# Mutating a nanobody against a DksA/TraR-type zinc finger protein

The starting design was a 114-residue nanobody directed at a zinc finger DksA/TraR C4-type domain-containing protein from Katanobacteria.

Target: MKAYLSKQFIEGIKKTLVAEEERLVKEQEELTKQDPYLNPERSSARTAEFVEEASEDLGHERVEVEKGLLGKLLIDTRHALSKIKSGKYGICENCGQWIDRARLEAFPQARYCLDCEKKLAPETS

Starting nanobody: QVQLVESGGGLVQVGGSLRLSCVVSGSLFRFFSVGWYRQAPGKRREMVADITSGGTINYAGSVKGRFTISRDNAKKTSYLQMNNVKPEDTGVYYCRLLSYLDYWGQGTQVTVSS

Predicted complex (target, then binder):
Amino acid sequence: MKAYLSKQFIEGIKKTLVAEEERLVKEQEELTKQDPYLNPERSSARTAEFVEEASEDLGHERVEVEKGLLGKLLIDTRHALSKIKSGKYGICENCGQWIDRARLEAFPQARYCLDCEKKLAPETS
Amino acid sequence: QVQLVESGGGLVQVGGSLRLSCVVSGSLFRFFSVGWYRQAPGKRREMVADITSGGTINYAGSVKGRFTISRDNAKKTSYLQMNNVKPEDTGVYYCRLLSYLDYWGQGTQVTVSS
Repeated sequence: MKAYLSKQFIEGIKKTLVAEEERLVKEQEELTKQDPYLNPERSSARTAEFVEEASEDLGHERVEVEKGLLGKLLIDTRHALSKIKSGKYGICENCGQWIDRARLEAFPQARYCLDCEKKLAPETS
Repeated sequence: QVQLVESGGGLVQVGGSLRLSCVVSGSLFRFFSVGWYRQAPGKRREMVADITSGGTINYAGSVKGRFTISRDNAKKTSYLQMNNVKPEDTGVYYCRLLSYLDYWGQGTQVTVSS
């Protein structure tokens, strides 16, 4: 076999990424409905108790964190699909080495091998 | 900060059942696949089962039909139900969150006795 990743493997990955893109878009729509700041009752309710307002602030913060993650995943999903189209899927964008097949199966959106991801991450907590 | 904590391990007779749990802290759980792995002394860590965020499940052939993996996103918990256990199932069981980085728990010991 002349290529590290077979055509069958890449076709399977493509099907997964297409399904993931659709799911992530739906998750974004659902997450927007969960934002307390965008709840119609919030816009009309000036009777909020101190406890209710604090609960809405915590709920909004959760939504904002999850929105950031969803946005990143969606961008990386579309990026991975573009790499399949251009024939560059599976190559680490930092070191140029092949990303392990096992990593691609578990996380097909990966742009970097695990070692490079660790090097590029901010401080790990 | 992501932390994974396994629980539910212990001693179980051959043919018996045991349920393992993995609780994951932080916001990442519902977005990524969760896997269960095991390691017997002197052997490499091997995949047992995994479940994607979308609910797709895969099992190692050696446990298919006997183990069931599940997840509860509200509780940020994955479960591994082990039925009809065999001596070969003895080992340390780890949960793993498969993300941009891999996150692993500390493991829980399962010992199958005759």

Numbering runs sequentially along each chain and follows no antibody scheme. All structures were predicted, and every binding outcome was computed from them rather than measured.

The nanobody sat against a mostly helical surface. In CDR1, L28, F31 and F32 covered the target's hydrophobic L69, L70, L73 and F107, while R30 formed salt bridges with target E27 and E66. CDR2's S53 hydrogen-bonded to target R23. In CDR3, Y100 lay among target K72, L73, D76, F107 and E117, hydrogen-bonding to D76 and, through its backbone, to R103. Each variant was built on the baseline, the best design up to that point.

## S99->F and L101->G

With S99->F and L101->G in CDR3, predicted affinity fell. Serine had only grazed the target, whereas F99 reached its L69, L73 and F107, but the binder's F32 lost its hold on the latter two. Glycine gave up leucine's packing against target E117 and K118. The new ring may merely have displaced an existing one.

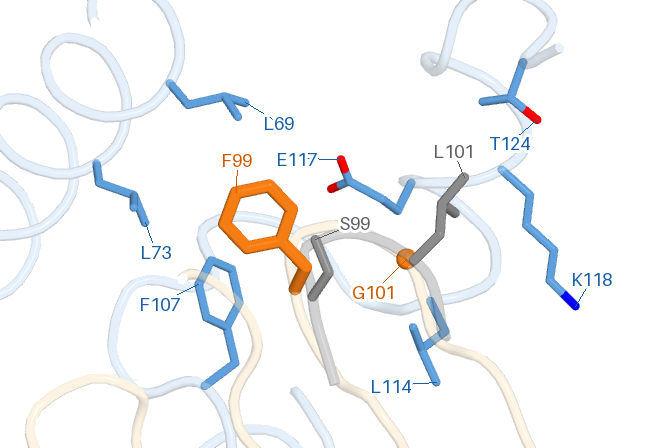
L101->G and S99->F near target L69, L73, F107, E117 and K118, with old side chains gray, new ones orange and target residues blue. These views use one predicted model apiece and draw its polar contacts as dashes; the text follows the consensus of the predictions, so the two can differ.

## F31->Y and S99->G

The pairing of F31->Y and S99->G outperformed the starting design in silico. Y31 kept phenylalanine's contacts with target E66, L69, L70 and L73 and added a hydrogen bond to E66. G99 made a backbone hydrogen bond to target R103, although the binder's F32 left target L73. Either new bond could have contributed, and both mutations entered the baseline.

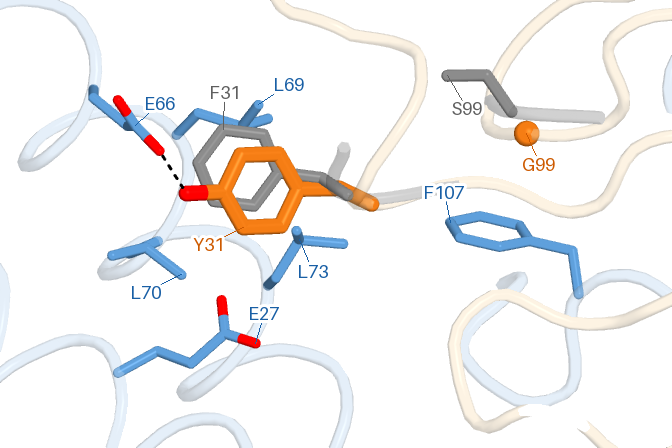
F31->Y and S99->G with target E66, L69, L70, L73 and F107.

## Y31->M and S53->N

Y31->M with S53->N was computed to be unfavorable. Methionine retained target L69 and L73 but lost L70 and the bond to E66. Asparagine, though polar, reproduced neither of serine's baseline hydrogen bonds to target E20 and R23. Target contacts of the binder's F32 and Y100 also thinned.

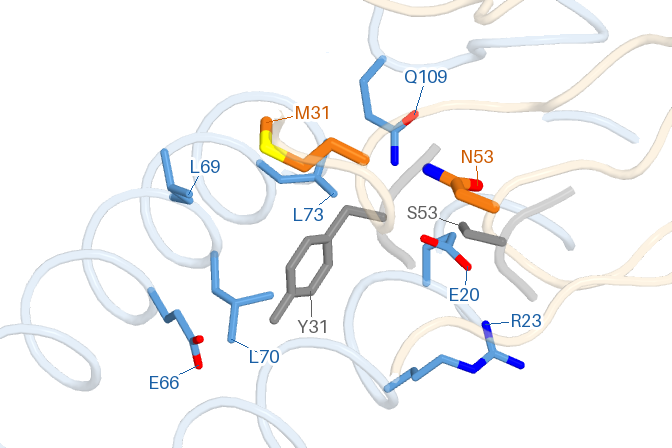
Y31->M and S53->N beside target E20, R23, E66, L69 and L73.

## Y31->F and T52->D

Combining Y31->F with T52->D was predicted to diminish binding sharply. The restored phenylalanine held only target L70 and L73, losing E66 and L69. In CDR2, threonine had brushed target E105, while aspartate found no lasting partner. Repulsion between the acids may have added to the cost of removing the tyrosine hydroxyl.

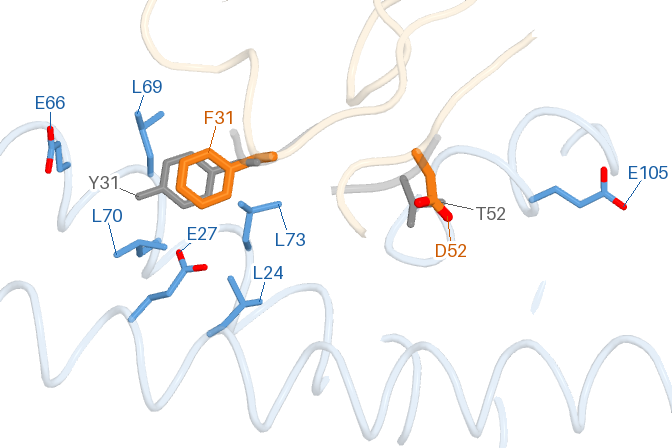
Y31->F and T52->D with target E66, L70, L73 and E105.

## Y31->W and D102->Q

After Y31->W and D102->Q, predicted affinity dropped steeply. The larger ring touched target L24, L70 and L73 but abandoned E66 and L69. Glutamine rested against target L114 as aspartate had, and the binder's S33 lost its packing with target A106. The altered contacts suggested a poorer fit in CDR1.

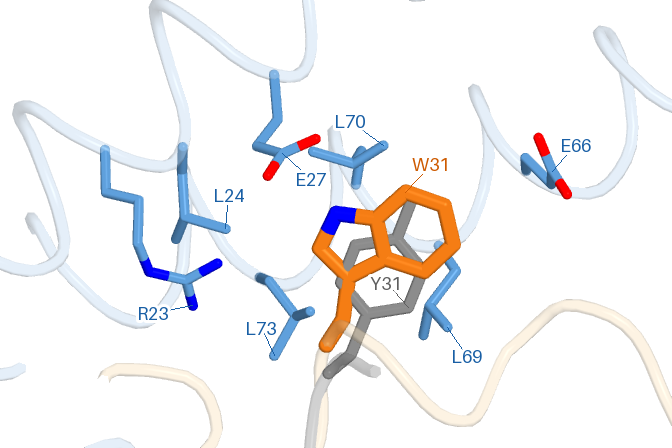
Y31->W among target L24, E66, L69, L70 and L73.

## L28->F and L101->N

The variant carrying L28->F and L101->N badly underperformed in silico. F28 kept target L69 and added E66, but the binder's Y31 lost its bond to that glutamate. Polar N101 only skimmed target E117 and K118, whose side-chain carbons probably suited leucine better.

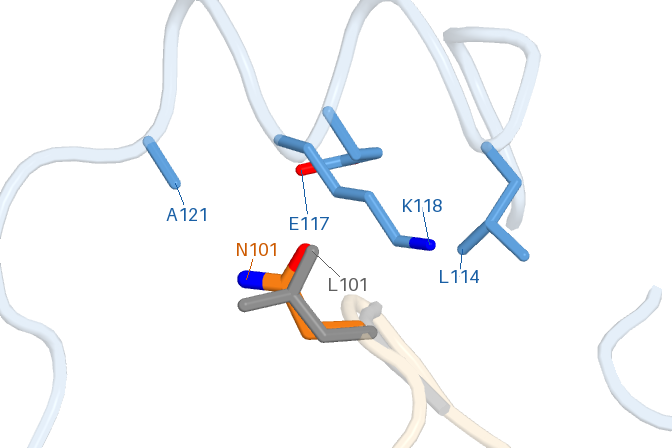
L101->N near target L114, E117, K118 and A121.

## F32->Y and S53->G

F32->Y and S53->G left predicted affinity essentially unchanged, and the baseline stayed. Y32 no longer engaged target F107, glycine dropped serine's bonds to target E20 and R23, and the binder's Y31 separated from target E66. The contacts did not explain why these losses cost so little.

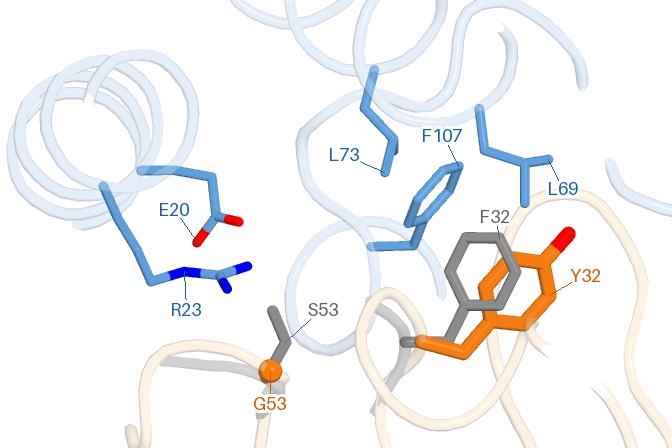
S53->G and F32->Y with target E20, R23 and F107.

## G54->D and Y100->V

Together, G54->D and Y100->V were expected to hurt greatly, and the complex could not be modelled reliably. Valine lacked tyrosine's reach and the hydroxyl suited to target D76. The CDR2 mutation also put an acid where glycine had grazed target E20, so either could have been responsible.

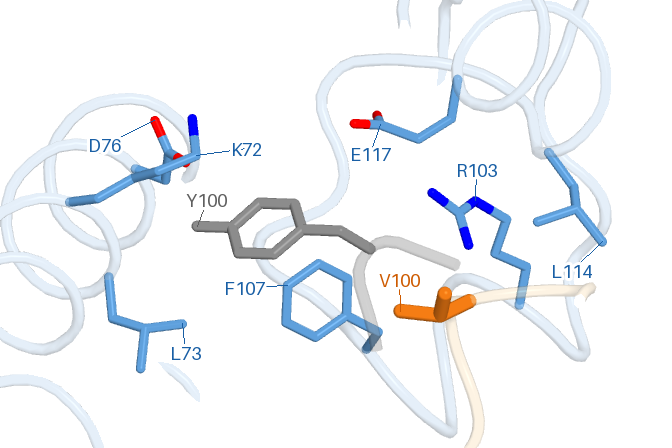
Y100->V laid onto the baseline pose, near target K72, L73, D76 and F107.

## Y31->G and G99->A

Predicted affinity fell heavily with Y31->G and G99->A. Alanine preserved the backbone bond to target R103, pointing to the missing ring as the likelier cause: G31 made only glancing contacts. The binder's L28 and F32 picked up target L70 and L73, and its K76 paired with target E66, without making up the loss.

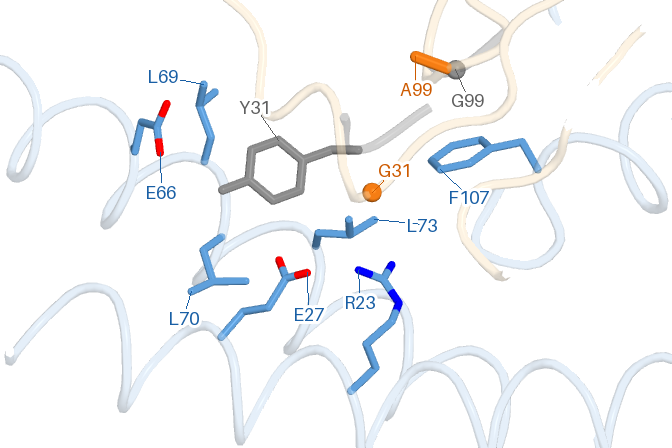
Y31->G and G99->A with target E66, L69, L70, L73 and F107.

## G54->E and Y100->A

G54->E plus Y100->A was computed to be strongly unfavorable, yielding no dependable placement. A methyl group could hardly fill tyrosine's space between target K72, L73 and F107. Again, an acid introduced near target E20 confounded the interpretation.

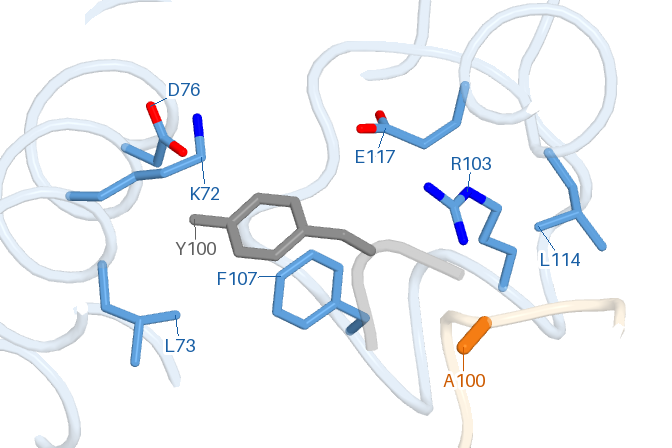
Y100->A laid onto the baseline pose, beside target K72, L73, D76 and F107.

## T52->Q and Y100->H

T52->Q and Y100->H were predicted to diminish binding severely, leaving the binding mode uncertain. Histidine kept a ring, but a shorter, more polar one that perhaps could not both cover target L73 and reach D76. The effect of a longer side chain near target E105 could not be separated out.

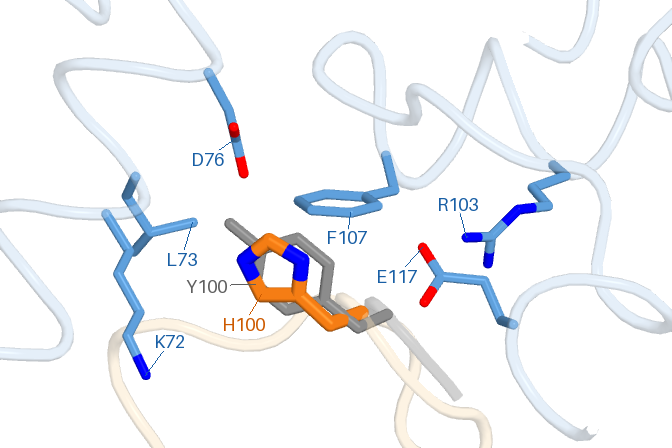
Y100->H with target K72, L73, D76 and F107.

## Y31->N and L101->F

With Y31->N and L101->F, the design fell far short of the baseline in silico and had no trustworthy pose. Asparagine offered little hydrophobic surface for the target's leucines, and a rigid ring may have fitted poorly where leucine had met target E117 and K118.

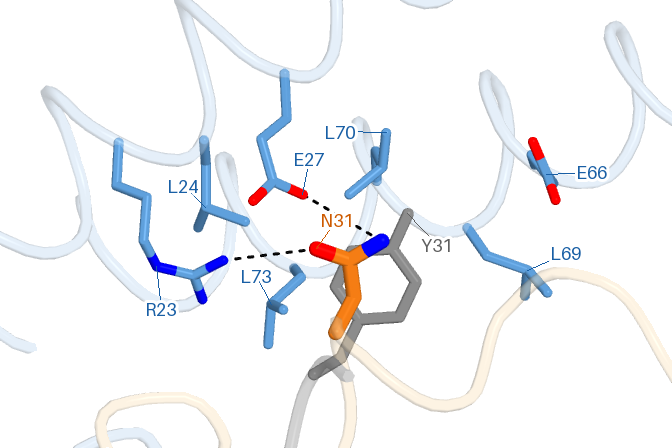
Y31->N near target E66, L69, L70 and L73.

## Y31->M and G99->V

Y31->M, now joined by G99->V, was expected to hurt considerably, and no reliable arrangement emerged. Methionine had remained docked when paired with S53->N, so branched valine may have disturbed the CDR3 backbone that bonded to target R103.

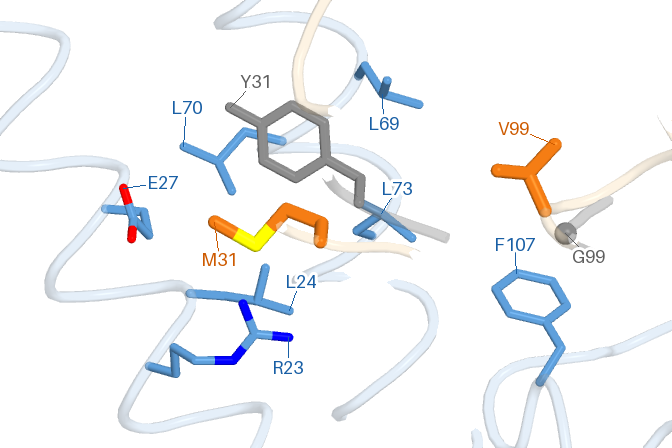
Y31->M and G99->V with target L69, L70, L73 and F107.

## S33->H and L101->K

For S33->H with L101->K, predicted affinity plunged and the docking became uncertain. The small CDR1 serine had nestled against target A106 and hydrogen-bonded to its backbone, where histidine may have been too bulky. Lysine brought positive charge close to target K118, though also to E117.

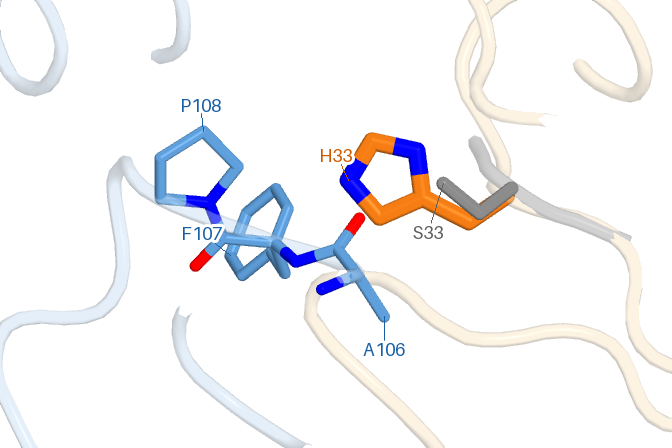
S33->H laid onto the baseline pose, beside target A106, F107 and P108.

## R30->G and N58->K

R30->G and N58->K were predicted to boost binding substantially. Glycine surrendered arginine's salt bridge with target E27 but made a backbone hydrogen bond to target R23. In CDR2, N58 had lacked a stable partner, whereas K58 formed a salt bridge with target E105.

CDR1 also rearranged. Y31 left target E66 and L69, lying against E20, R23, L24, E27 and L73 and hydrogen-bonding to E27, while the binder's L28 gained target L70 and L73. The benefit could have come from this repacking, the new charge pair or both. Both mutations joined the baseline.

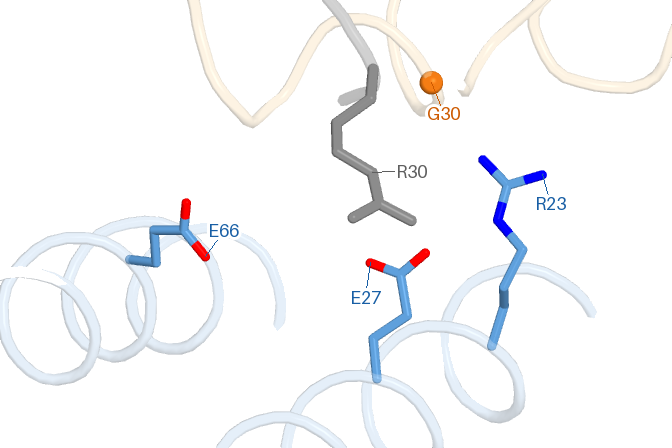
R30->G near target R23, E27 and E66.

## Y31->R and Y100->L

Against the updated baseline, Y31->R with Y100->L was computed to be highly unfavorable, and the nanobody could not be placed with confidence. Arginine might have paired with target E27, but lacked a ring for L24 and L73. Leucine was hydrophobic but could not reproduce a side-chain hydrogen bond to target D76.

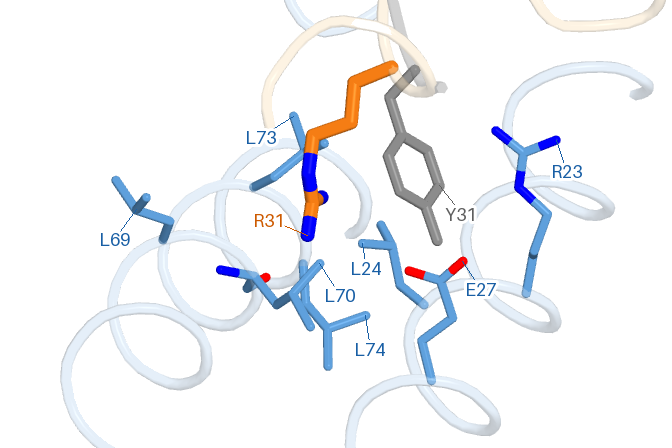
Y31->R laid onto the baseline pose, among target R23, L24, E27 and L73.

## The final design

The best design carried R30->G, F31->Y, N58->K and S99->G. It far outperformed the start in silico, with a confidently predicted interface.

Final nanobody: QVQLVESGGGLVQVGGSLRLSCVVSGSLFGYFSVGWYRQAPGKRREMVADITSGGTIKYAGSVKGRFTISRDNAKKTSYLQMNNVKPEDTGVYYCRLLGYLDYWGQGTQVTVSS

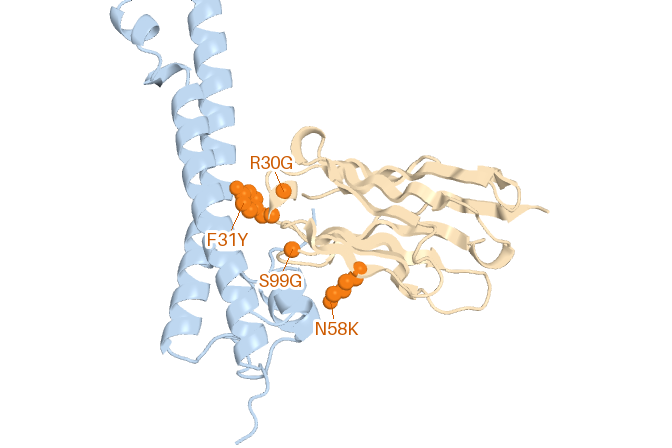
The final complex, with the target pale blue, the nanobody pale orange and side chains differing from the start as orange spheres.

## What this target wants from a binder

The predictions favored covering the target's leucines and F107 while hydrogen-bonding to the surrounding acids. Tyrosine at binder positions 31 and 100 did both, meeting target L73 and bonding to E27 (earlier E66) and D76, respectively. Binder L28 covered target L69, L70 and L73, and L101 lay against target E117 and K118.

The models also favored glycine at binder positions 30 and 99, with backbone bonds to target R23 and R103, a small serine at 33 beside target A106, and lysine at 58 opposite target E105. Binder F32 and S53 appeared more negotiable.

The predictions argued against replacing either tyrosine or L101, enlarging positions 33 or 99, and putting acids at 52 or 54, near target glutamates. Because mutations always came in pairs, these preferences for individual positions remained inferences.